The target is the Activator of Hsp90 ATPase homologue 1/2-like C-terminal domain-containing protein from Bacteroidota.

Target sequence: MQRENKTVVPEIITIRLFNHPINQVFNAWADPQLLAQWWGPKGFSNTFHEFDFTAGGEWKFTMHAPDGTDYFNECRFVEIKSPDKIVLEHIEPIHTFTVTATFEELNKSTRLSFSMQFDLLSEYEKLHHFIAAANEENFDRLEYVLQHQK

Starting minibinder: SRSRRGLRELREKIKKLRRAAGNPYALFYPLYYFLSRVEKPEERRRVFSALSDEEAEEIMRLMEEILDMVLEGKLDEKRVRELIDRIDELV

Co-folded model of the target and the binder:
Amino acid sequence: MQRENKTVVPEIITIRLFNHPINQVFNAWADPQLLAQWWGPKGFSNTFHEFDFTAGGEWKFTMHAPDGTDYFNECRFVEIKSPDKIVLEHIEPIHTFTVTATFEELNKSTRLSFSMQFDLLSEYEKLHHFIAAANEENFDRLEYVLQHQK
Amino acid sequence: SRSRRGLRELREKIKKLRRAAGNPYALFYPLYYFLSRVEKPEERRRVFSALSDEEAEEIMRLMEEILDMVLEGKLDEKRVRELIDRIDELV
């Protein structure tokens, strides 16, 4: 049945409105000095090893846990359309999801639509509540960075 | 000894979990990766070689309880520390 072929995709969607212009919000992703301040779990810090912000470019970074443990992460940018869209794949340590971020300018504000699409339904089912909450906290930190950058 | 390498790895894990006990994000990574790894029989045997099957299963159950609190967004730090202490007694 054609209607039944539209299955639920294992996808977490977070929508946020930032009271900042689209180029400023997009730049918080494009500038590694800004991105490192808000990307990742609460209480962690980042060291970027590679950050080639272009389609096909690599993003490799280490997240530093408060307990001193390091977590290496590898991503690849799939599509970058400044200032409207970023698509990236998370490859390591969990090779399971694609991020699509879209930016829409609404007067002087920006609506971010942030999609995480999982390759495996079982990981989505196990993790989606935890990750959805973490994404909201990430974007609270993004808002903080935008407010404290001139 | 080779059996002692698994115990040293577990003891290091316990120390990291204890330092992370109040932070659900810091608990998530060591628990999720460890539990996923020891689903493989060869890794389970390597890590738990100095322990009985019953002891290994109890450690994994205790770690799963901590991970469940993390995933549910209902972290109880006192309970986490109690579970870590129980794991420490088995190792």

Every structure and change in binding described here is a computed prediction rather than a measurement.

What does F28Y/Y33W, in the binder's second helix, do to the starting design?

Prediction: The pair is very harmful. Originally F28 rests against target L127 and F130, and Y33 against target Y71, P93 and I94. With both rings enlarged, the binder cannot be placed reliably. The fit may be tight, though neither mutation can be blamed alone.

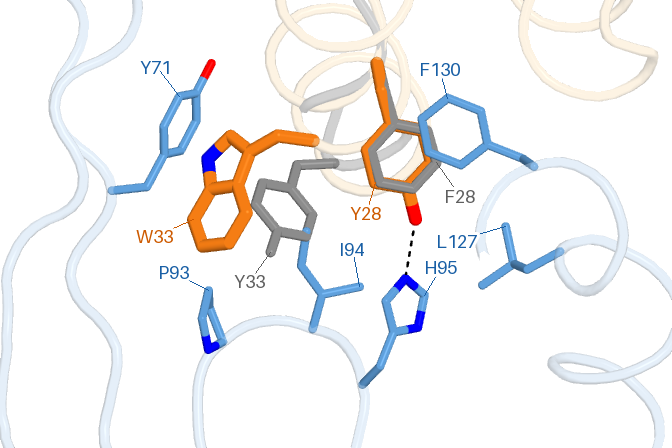
F28Y/Y33W near target Y71, I94, L127 and F130, with old side chains gray, new ones orange and target residues blue. Here and below, any dashes link polar atoms that lie close in one sampled model; the text follows the consensus of the predictions, so the two can differ.

How does K16Y/L67W, in the first and fourth helices, fare?

Prediction: This is a much poorer predicted binder. K16 only grazed target D67 and T69, and L67 grazed target K126. The new design has no dependable bound position, perhaps because one or both bulky rings do not fit.

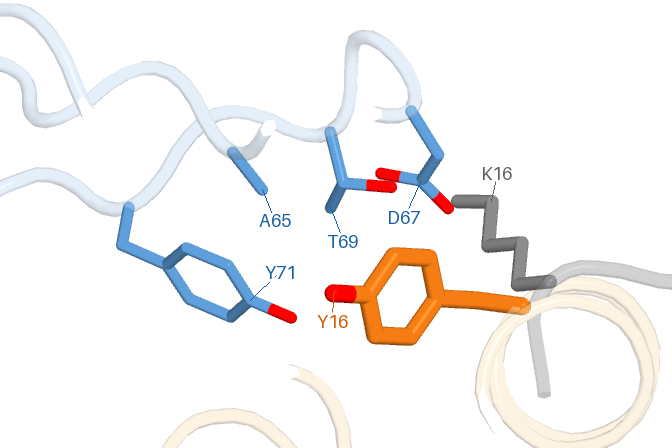
K16Y beside target D67, T69 and Y71.

What about F28L alone?

Prediction: It is very harmful. The contacts of F28 with target L127 and F130 give way to an uncertain binding arrangement. Leucine is also hydrophobic, so this patch probably needs the size or flat face of the ring.

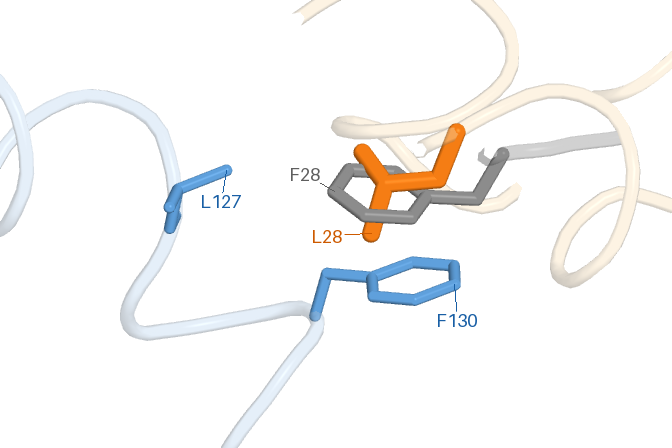
F28L with target L127 and F130.

What happens with P24K, early in the second helix?

Prediction: The mutation is helpful, and this design becomes the parent sequence, the one further mutations are made on. Proline hardly reached target F130, whereas lysine lies against it, plausibly through its long hydrocarbon stem. Binder L71 also gains contact with target L127.

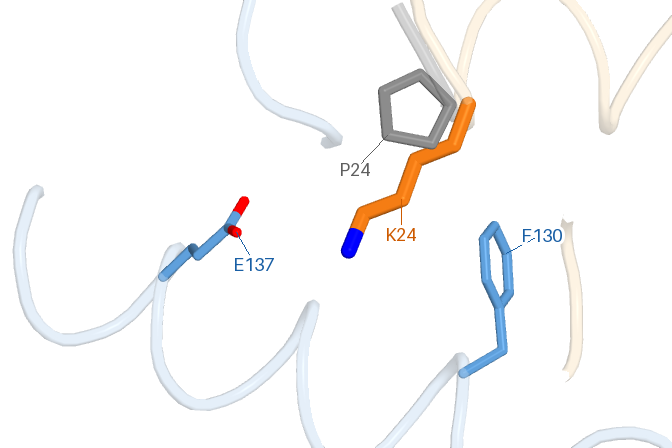
P24K near target F130 and E137.

How does the second helix respond to Y32L?

Prediction: The design is a far poorer predicted binder. In the parent sequence, Y32 sits against target H95 and L127. With leucine no convincing complex forms, suggesting that a shorter, nonaromatic side chain cannot bridge them.

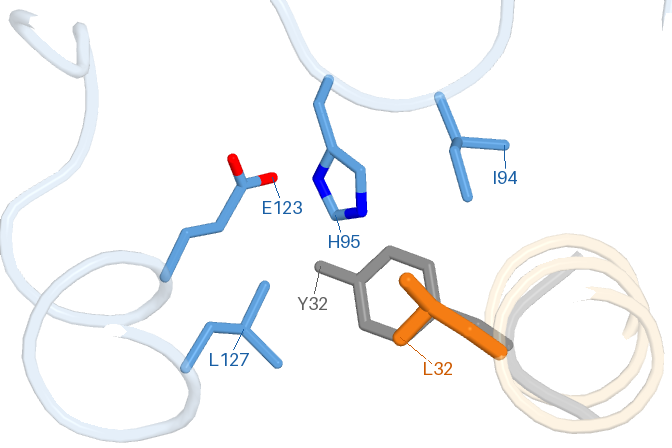
Y32L among target I94, H95, E123 and L127.

What is the effect of Y25I/V70I?

Prediction: Together they are very harmful. Y25, in the second helix, touched target P41, K42, F44, F130, A134 and E137, and hydrogen-bonded to E137. V70, in the fourth, met target F130. The binder's placement is now uncertain. Losing so well connected a tyrosine is a likely cause, but V70I may contribute.

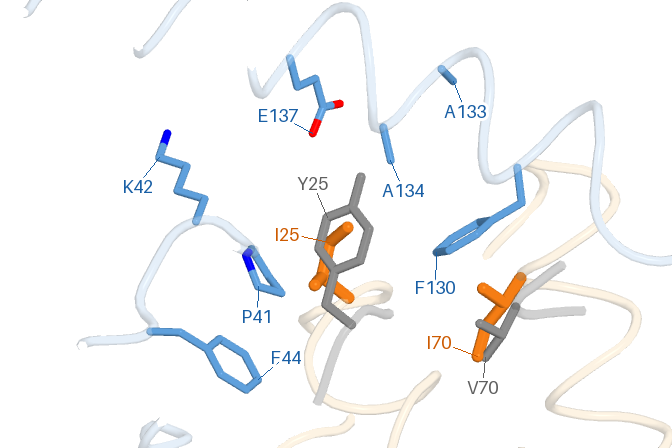
Y25I/V70I facing target P41, F44, F130 and E137.

Does S36H/E72S change anything?

Prediction: The pair is harmless but brings no gain, and is not kept. Binder position 36 trades contact with target I94 for a glancing touch on E123, and binder Y32 loses target H95. Position 72, in the fourth helix, has no lasting contact either way.

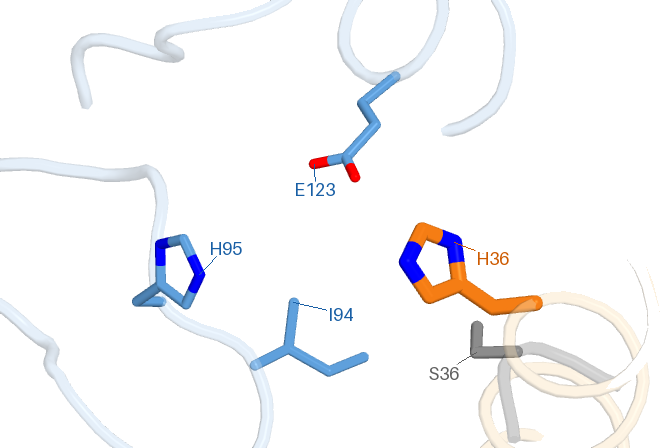
S36H near target I94, H95 and E123.

How does K16H/Y25N compare with the parent sequence?

Prediction: It is a poorer predicted binder. H16 comes against target D67 and hydrogen-bonds to T69, both of which lysine only brushed. N25 keeps target P41 and bonds to the backbone of K42, but gives up F44, F130, A134 and E137. Binder L71 also loses target L127. These losses seem to outweigh whatever histidine adds.

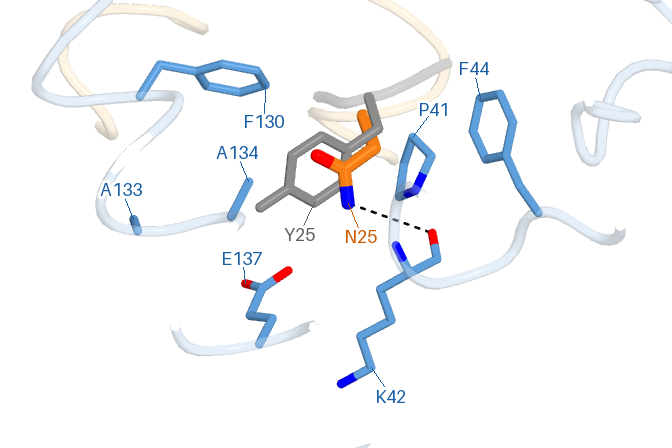
Y25N with target P41, K42, F130 and E137.

What follows from Y25R/S36G, both in the second helix?

Prediction: The combination is very harmful. R25 forms a salt bridge with target E137 but lacks tyrosine's broad packing, and G36 scarcely reaches target I94. Binder K24 and Y29 lose target F130 and M63, respectively. A charge pair apparently cannot make up for this, and glycine may also loosen the helix.

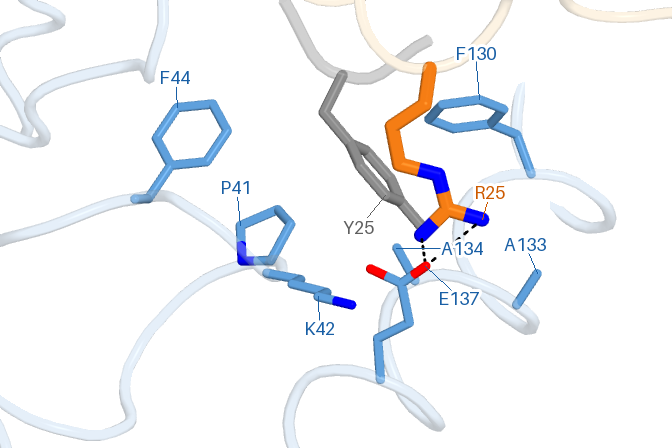
Y25R beside target P41, F44, F130 and E137.

And Y25W/E64S?

Prediction: The result is a poorer predicted binder. Tryptophan still covers target P41, F44, F130 and A134, but loses K42 and E137, including the hydrogen bond. In the fourth helix, S64 drops glutamate's faint contact with target K126. Either loss could matter.

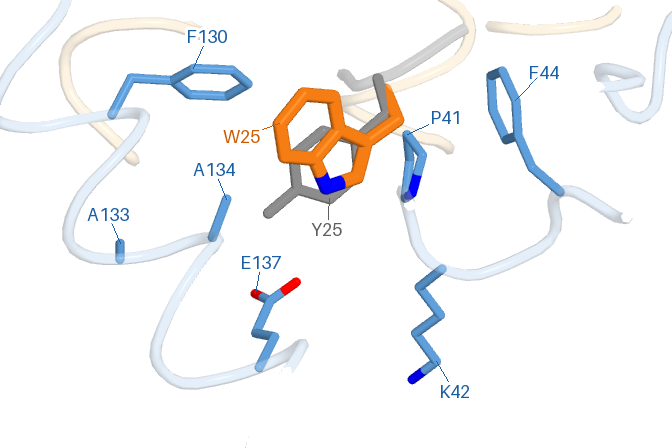
Y25W among target P41, F44, F130, A134 and E137.

What does I14V/K16H do in the first helix?

Prediction: The pair is helpful and joins P24K in the parent sequence. Where lysine merely skimmed the target, H16 hydrogen-bonds to D67 and T69 and rests on T69. Binder N23 gains target P66, while binder Y33 loses target Y71. Position 14 has no stable contact before or after, so histidine's fit with these polar residues is the likelier explanation, although it is not tested alone.

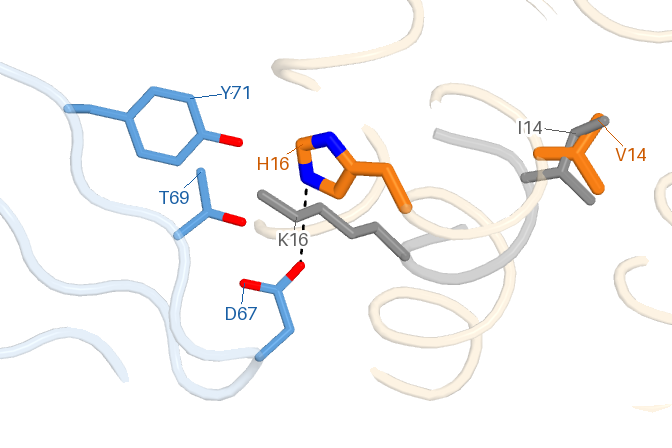
I14V/K16H with target D67, T69 and Y71.

Does S49A, in a binder loop, make a difference?

Prediction: It is harmless, leaving predicted binding about level, and is not carried forward. Neither serine nor alanine engages the target consistently.

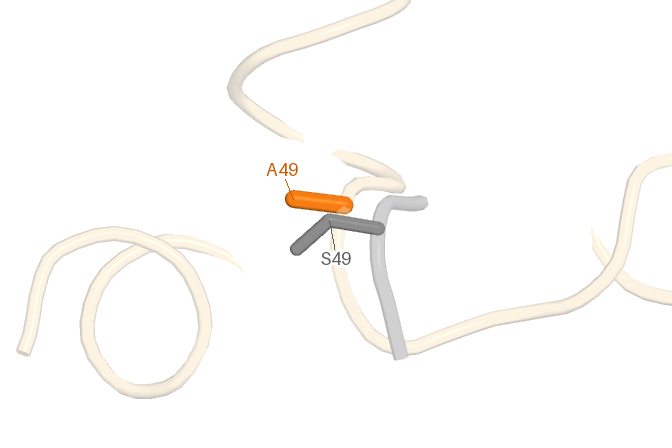
S49A, with no target residue close enough to draw.

How does a design with A20G/Y25M perform?

Prediction: It is a much poorer predicted binder. Of tyrosine's target partners, methionine retains only P41 and F130, while G20 loses the first helix's light touch on target D67 at that position. Binder S36 gains target I94, but N23 and Y32 lose target P66 and K126, respectively. A flexible chain seems a weak substitute for the ring, though glycine may share the blame.

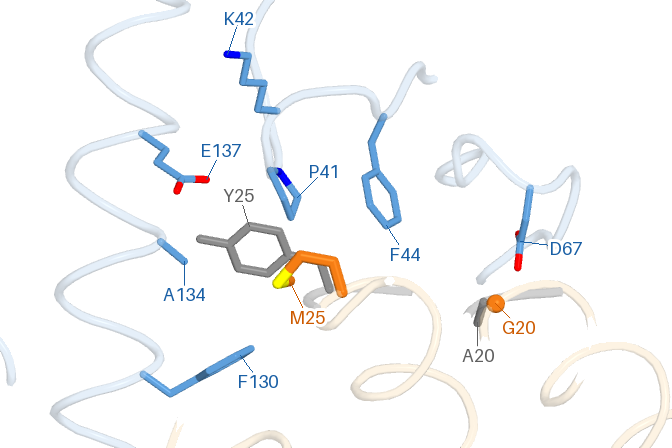
A20G/Y25M near target P41, D67, F130 and E137.

What if Y25F removes just the tyrosine's hydroxyl?

Prediction: This is very harmful. F25 still meets target P41, F130, A134 and E137, and adds A133, but loses K42, F44 and the hydrogen bond to E137. Binder N23 loses target P66, and new contacts made by binder H16 and Y33 do not compensate. This single mutation suggests that the hydroxyl both bonds to the target and positions the ring.

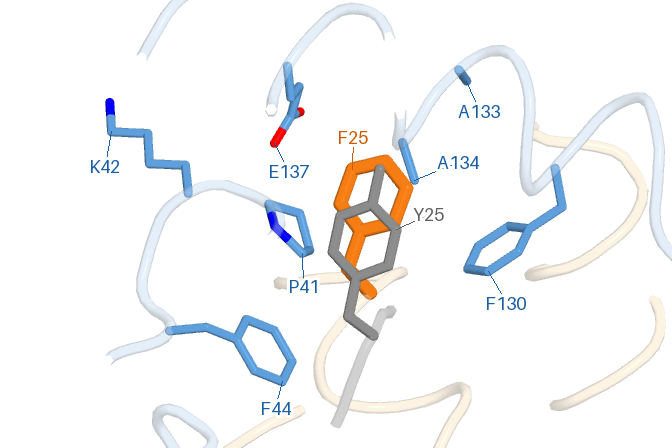
Y25F with target P41, K42, F44, F130, A133 and E137.

What comes of S3A/N23D?

Prediction: This is a better predicted binder and becomes the parent sequence. Position 3, in the first helix, makes no steady contact, and loop residue D23 touches target P66 less than asparagine did, so the local contacts do not explain the gain. Elsewhere, binder Y33 regains target Y71 and binder E64 forms a salt bridge with target K126, which may help.

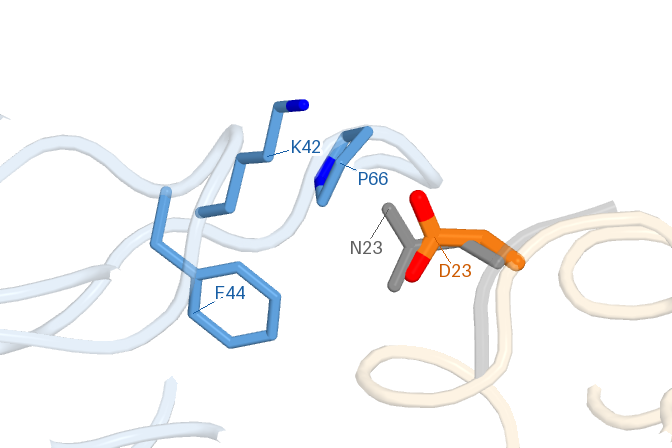
N23D near target K42, F44 and P66.

Where does R5E/S49A leave the design?

Prediction: The pair is harmless, with about the same predicted binding, and is not adopted. Neither the first-helix position nor the loop position holds a target contact before or after. Binder R19 gains packing against target D67, to no evident benefit.

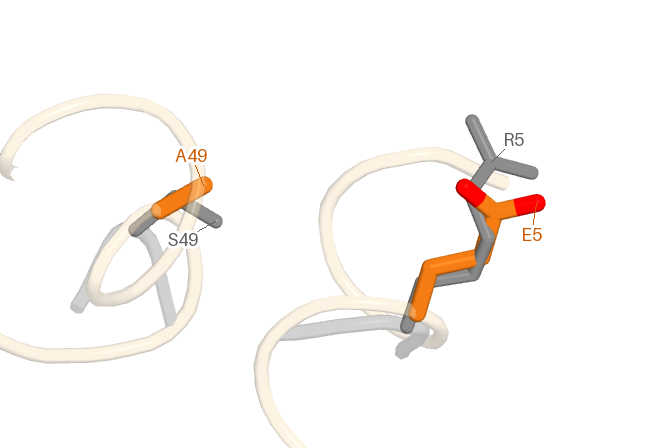
R5E/S49A, with no target residue near enough to show.

Which design comes out best overall?

Prediction: The one carrying S3A/I14V/K16H/N23D/P24K, a far better predicted binder than the start, with a confidently modelled interface.

Final sequence: SRARRGLRELREKVKHLRRAAGDKYALFYPLYYFLSRVEKPEERRRVFSALSDEEAEEIMRLMEEILDMVLEGKLDEKRVRELIDRIDELV

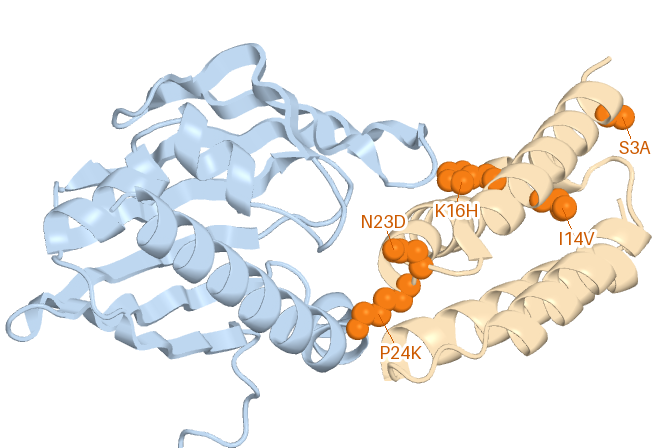
The whole final complex, with the target pale blue, the binder pale orange and side chains that differ from the start as orange spheres.

What does this target want from a binder?

The predictions favor an aromatic face on the binder's second helix. Position 25 calls for tyrosine, whose ring spans target P41, K42, F44, F130 and A134 while its hydroxyl bonds to E137. Binder F28 covers target L127 and F130, and binder Y32 meets target L127 and bonds to E123. Y33 lies on target Y71, P93 and I94. Y29, never mutated, lies on target P41, F44, M63 and Y71.

Around this core, the favored design has polar side chains. H16 and R19 hydrogen-bond to target D67 and T69, with H16 also reaching Y71, while K24 and E64 form salt bridges with target E137 and K126, respectively. Binder V70 and L71 add hydrophobic cover for target F130.

The predictions argue against replacing binder Y25, even with phenylalanine, and against leucine at 28 or 32. The bulkier pairs F28Y/Y33W and K16Y/L67W are also disfavored. The predicted gains come from designs that keep the aromatic core intact and change residues outside it.